A binder for this site on an acyl-CoA thioesterase from Verrucomicrobiota faced a chemically mixed surface of helix, strand and loop, with nonpolar side chains lying beside acidic and basic ones. All structures and changes in binding were predicted computationally, and none was measured in the laboratory.

Target sequence: MEQRVAAGSLGAYPAHEKTLLIRPEHLNQRGTLFGGYMMQWADDLAFTAASLTFPKANFVTRRVEAFDFSSPVQNGDIVKLRARVAKLGNTSTAVEVVCVNARTDTLVFSTTAIMVHLDPDGQKAPVPQ

Starting minibinder, 82 residues: SELEEEARDLVEDGVFVRHLLARFNGFPDDDSTFEVRIRFDGEHEIVFEVTKDGDLYVTLKDEDGEEERYRYTIDRERLRRR

Each design was built from, and compared with, the best design so far, and its mutations were kept only if it scored higher. Residues belong to the binder unless assigned to the target.

The first design changed leucine 10 to tryptophan, valine 15 to proline and histidine 19 to phenylalanine, and scored far above the start. The starting binder could not be placed reliably. Now Trp10 lay against target Gly35 and Met39, Pro15 against target Phe34, Gly36 and Tyr37, and Phe19 against target Met39, Gln40 and Asp43. Glycines leave room for rings to approach a helix, which may explain why these helical mutations jointly settled the binder.

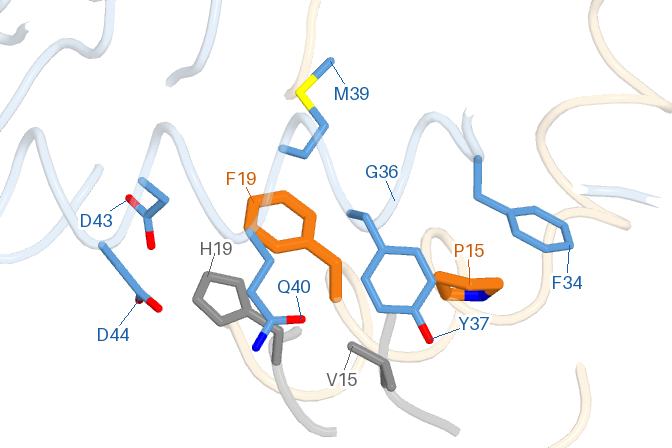
Histidine 19 to phenylalanine and valine 15 to proline (old side chains gray, new orange) beside target Phe34, Gly36, Met39 and Asp43 (blue). Only one of the repeated predictions is pictured each time, with dashes for its possible hydrogen bonds; the text goes by what most predictions agree on, which may be fewer bonds.

Mutating arginine 23 to tyrosine and arginine 39 to tyrosine lowered predicted affinity sharply. On the second helix, residue 23 exchanged a salt bridge with target Asp43 for a hydrogen bond to target Thr61. On the first strand, residue 39 lost its salt bridge with target Glu65, and its backbone pairing shifted. New packing on target Phe69 apparently could not replace the charge pairs.

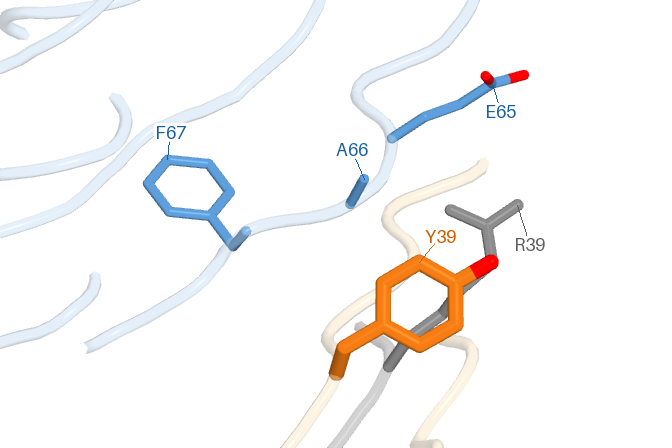
Arginine 39 to tyrosine, with target Glu65, Ala66 and Phe67.

Aspartate 55 to asparagine, aspartate 64 to glutamine and glutamate 67 to lysine together raised predicted affinity and were kept. None of these strand and loop positions held a consistent target contact before or after, and Phe27 lost its packing on target Arg62. The binder became less negative, but the contacts did not explain the gain.

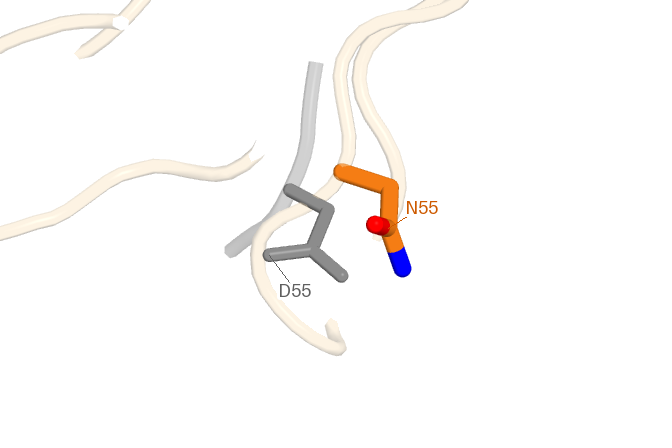
Aspartate 55 to asparagine, with no target residue near enough to draw.

A design with threonine 33 to proline, arginine 39 to proline and tyrosine 70 to histidine scored below the best design so far. Loop residue 33 lost its hydrogen bonds to target Arg62, while residue 70 stayed off the interface. Residue 39 lost its salt bridge with target Glu65 and its backbone bonds with target Ala66 and Asp68. Proline lacks an amide hydrogen and probably suited this paired strand poorly.

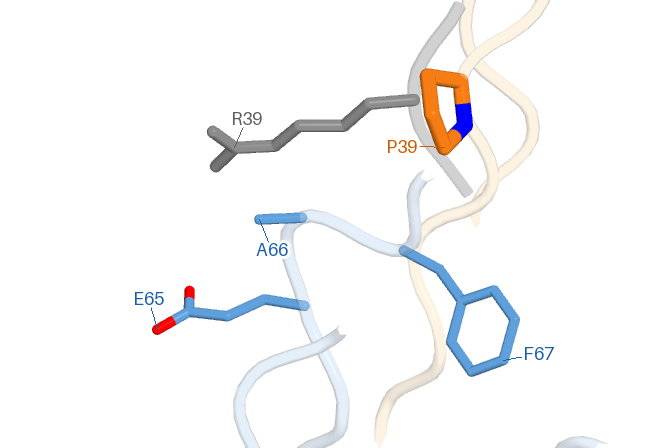
Arginine 39 to proline, with target Glu65, Ala66 and Phe67.

Predicted affinity was higher with arginine 23 to lysine and phenylalanine 40 to lysine, and both were carried forward. Lys23 preserved the salt bridge with target Asp43, whereas strand residue 40 gave up its contacts with target Asp68. No new contact accounted for the improvement.

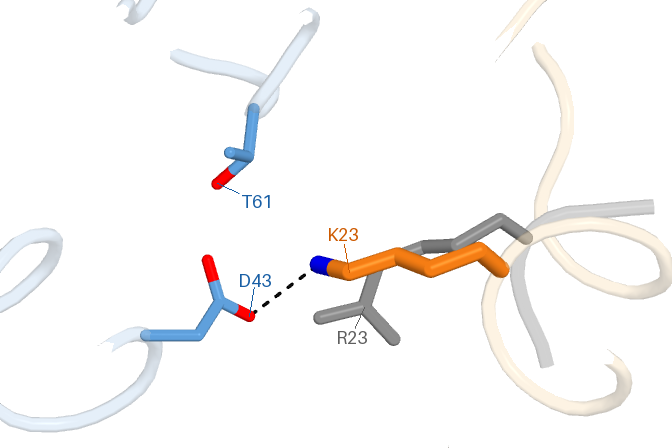
Arginine 23 to lysine, with target Asp43 and Thr61.

Threonine 33 to proline with lysine 52 to arginine left predicted affinity essentially unchanged. By now Thr33 only grazed target Arg62, as did proline, and loop residue 52 remained out of contact.

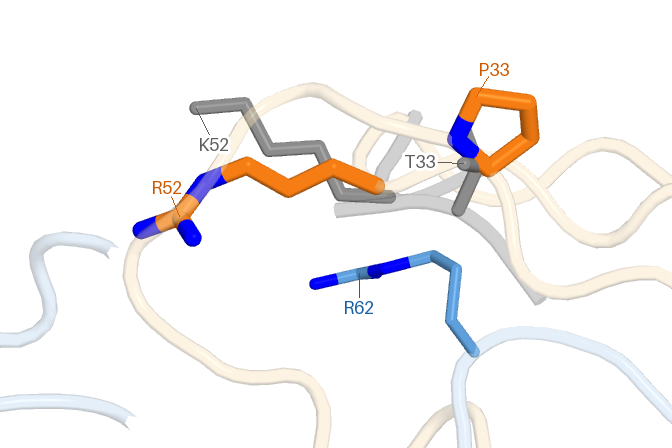
Threonine 33 to proline and lysine 52 to arginine, with target Arg62.

The next design combined tryptophan 10 to phenylalanine, glutamate 35 to aspartate and arginine 37 to valine, and scored lower. The smaller ring lost target Met39 and Phe69 and scarcely reached target Gly35, while Asp13 lost its hydrogen bond to target Gly36. Strand pairing survived, and Asp35 gained salt bridges with target Arg62 and Arg63, although Val37 no longer packed against the latter. Reduced packing plausibly outweighed the better charge match.

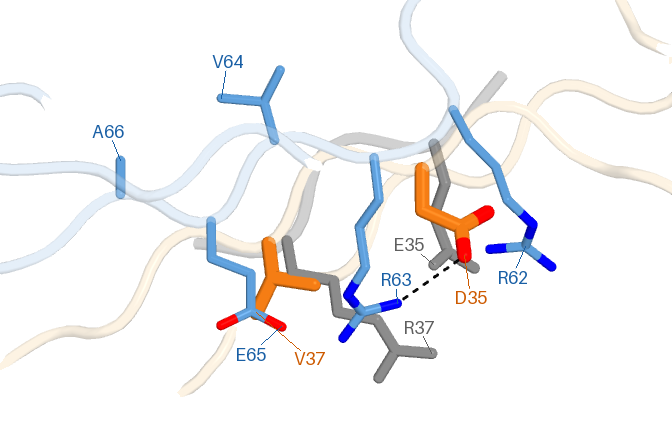
Arginine 37 to valine and glutamate 35 to aspartate, along target Arg62 to Ala66.

With glutamate 6 to alanine, phenylalanine 27 to leucine and threonine 33 to proline, the binder scored above the best design so far and replaced it. Loop residue Leu27 rested against target Arg62, which Phe27 had no longer engaged, while contacts at positions 6 and 33 were unchanged. Trp10 gained target Phe67 and Phe19 gained target Val64, though some contacts elsewhere disappeared. Leucine may have let the binder seat better, but its effect was not isolated.

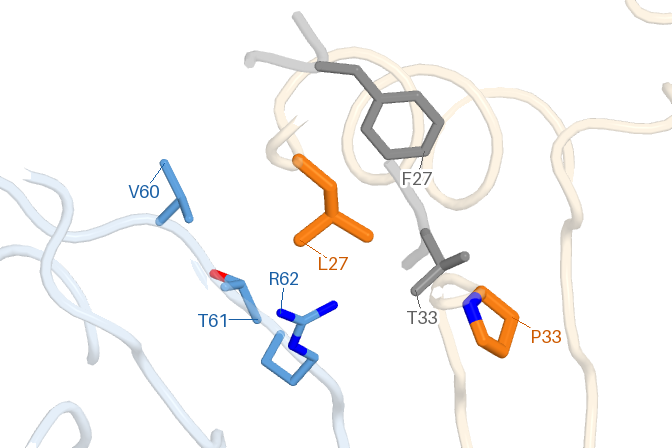
Phenylalanine 27 to leucine and threonine 33 to proline, with target Val60, Thr61 and Arg62.

Glutamate 5 to alanine, glycine 26 to glutamate and aspartate 75 to glutamate made no appreciable difference to predicted affinity. Positions 5 and 75 lay outside the interface, and Glu26 merely brushed target Val60 and Leu118.

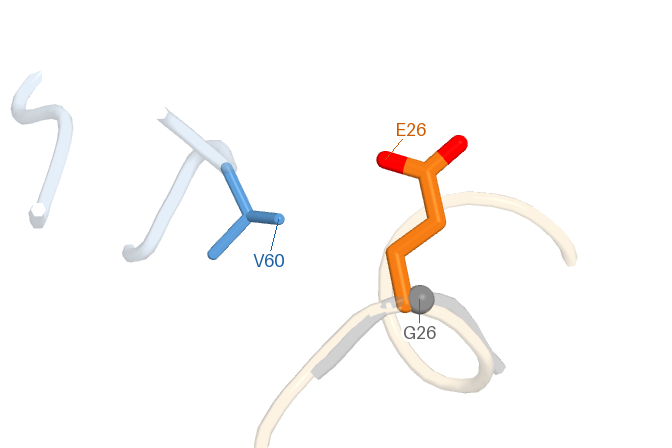
Glycine 26 to glutamate, with target Val60.

After aspartate 13 to tyrosine, lysine 23 to glutamine and arginine 37 to histidine, predicted affinity was much lower. Tyr13 still touched target Phe34 but lost the loop's hydrogen bonds to the backbone of target Gly35 and Gly36, where a small carboxylate suits the start of a helix. Neutral Gln23 reduced the salt bridge with target Asp43 to a hydrogen bond, and His37 lost backbone pairing with target Phe67. Any of these losses could have contributed.

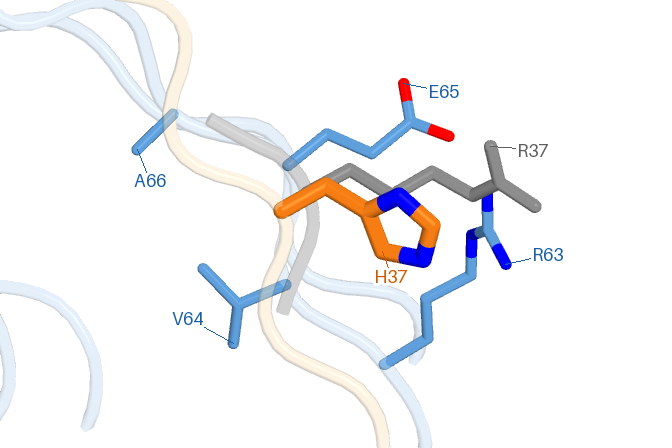
Arginine 37 to histidine, along target Arg63 to Ala66.

The design carrying phenylalanine 19 to leucine, leucine 27 to histidine and valine 36 to threonine scored far below the best design so far. Leu19 kept target Met39 but lost target Gln40, Asp43 and Val64. His27 left target Arg62, and the more polar Thr36 lost target Val64. Thinner nonpolar packing was the likely cause.

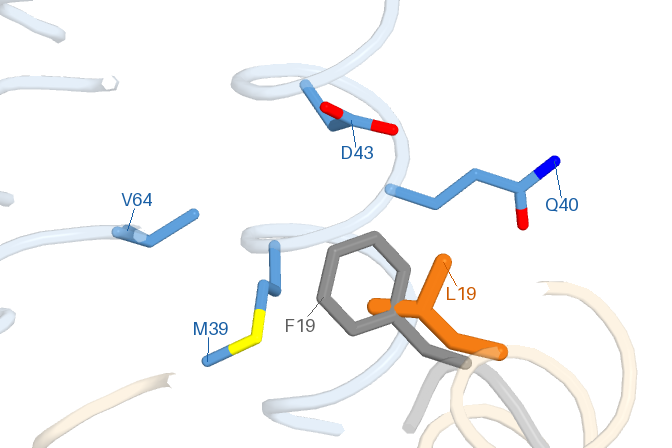
Phenylalanine 19 to leucine, with target Met39, Gln40, Asp43 and Val64.

Pairing glutamate 5 to alanine with serine 32 to glutamate gave about the same predicted affinity. Residue 5 remained out of contact. Glu32 packed against target Arg62 and formed a backbone hydrogen bond where serine had hardly touched, without evident benefit.

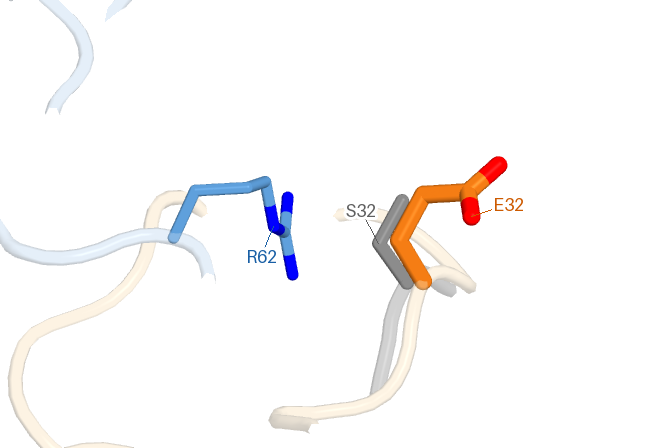
Serine 32 to glutamate, with target Arg62.

Proline 15 to valine, asparagine 25 to alanine and serine 32 to glutamate scored roughly level with the best design so far. Val15 kept target Gly36 and traded target Phe34 for target Tyr37 and Gln40, perhaps offsetting packing lost by Trp10 and Phe19. Residues 25 and 32 made little or no contact.

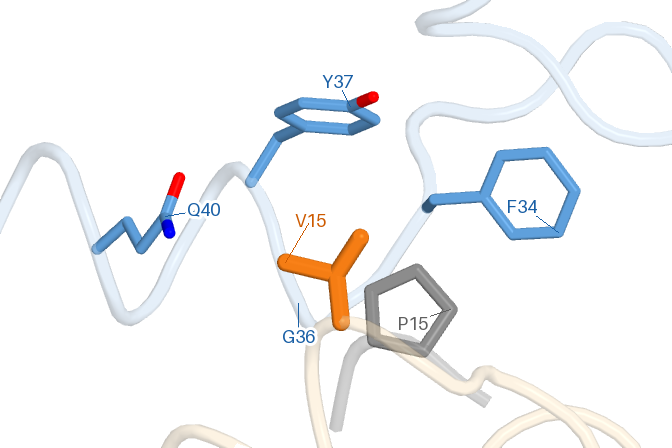
Proline 15 to valine, with target Phe34, Gly36, Tyr37 and Gln40.

With glycine 26 to glutamate and tyrosine 70 to histidine, predicted affinity held steady. Residue 26 still only skimmed target Val60, and residue 70 had no lasting partner.

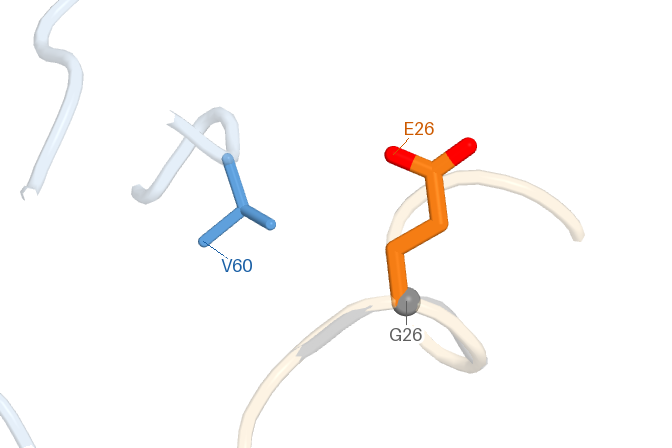
Glycine 26 to glutamate, beside target Val60.

Serine 32 to glutamate with histidine 44 to arginine scored about the same as well. Arg44 stayed clear of the target. Glu32 formed a salt bridge with target Arg62, but a charge pair on a loop may barely repay the cost of displacing water.

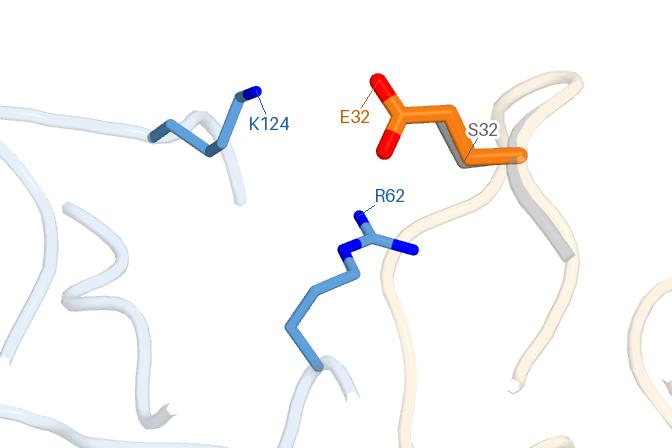
Serine 32 to glutamate, with target Arg62 and Lys124.

Lysine 23 to phenylalanine, phenylalanine 34 to tyrosine and glutamate 35 to lysine gave far lower predicted affinity. Phe23 lay against target Thr61, and the salt bridge with target Asp43 was gone. Tyr34 lost target Arg63, while Lys35 kept its contacts but brought a positive charge beside that arginine. Packing on target Val64 and Phe67 also diminished, so both charge and fit probably suffered.

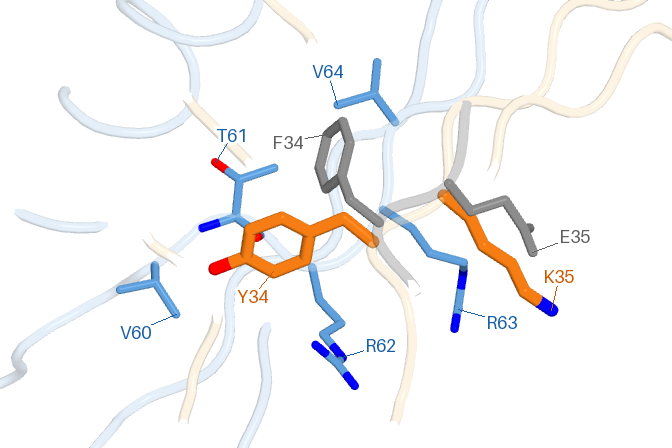
Phenylalanine 34 to tyrosine and glutamate 35 to lysine, along target Val60 to Val64.

The best design overall was the one that added Ala6, Leu27 and Pro33 to the retained Trp10, Pro15, Phe19, Lys23, Lys40, Asn55, Gln64 and Lys67. It scored far above the start, with a confidently predicted interface.

Final sequence: SELEEAARDWVEDGPFVRFLLAKFNGLPDDDSPFEVRIRKDGEHEIVFEVTKDGNLYVTLKDEQGEKERYRYTIDRERLRRR

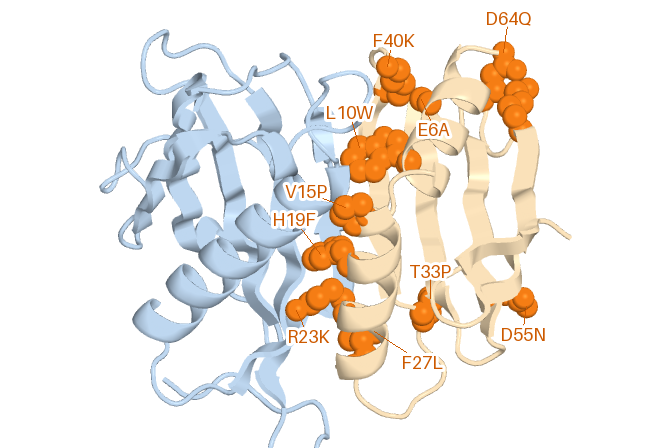
The final complex, with the target pale blue, the binder pale orange and side chains that differ from the start as orange spheres.

The predictions favored large aromatics at binder positions 10 and 19, supported by nonpolar Val36 and Ile38, covering target Met39, Val64 and Phe67. They also favored compact proline or valine at 15, aspartate at 13 for the backbone of target Gly35 and Gly36, a positive side chain at 23 for target Asp43, and leucine at 27 against target Arg62. Binder residues 35 to 39 supplied backbone pairing with target Val64, Ala66 and Phe67, whereas extra contacts from position 32 added little. Because mutations came in groups, these preferences remained inferences. The changes to avoid appeared to be smaller side chains at 10 or 19, a neutral residue at 23, polar replacements at 27 or 36, and proline or tyrosine in place of Arg39.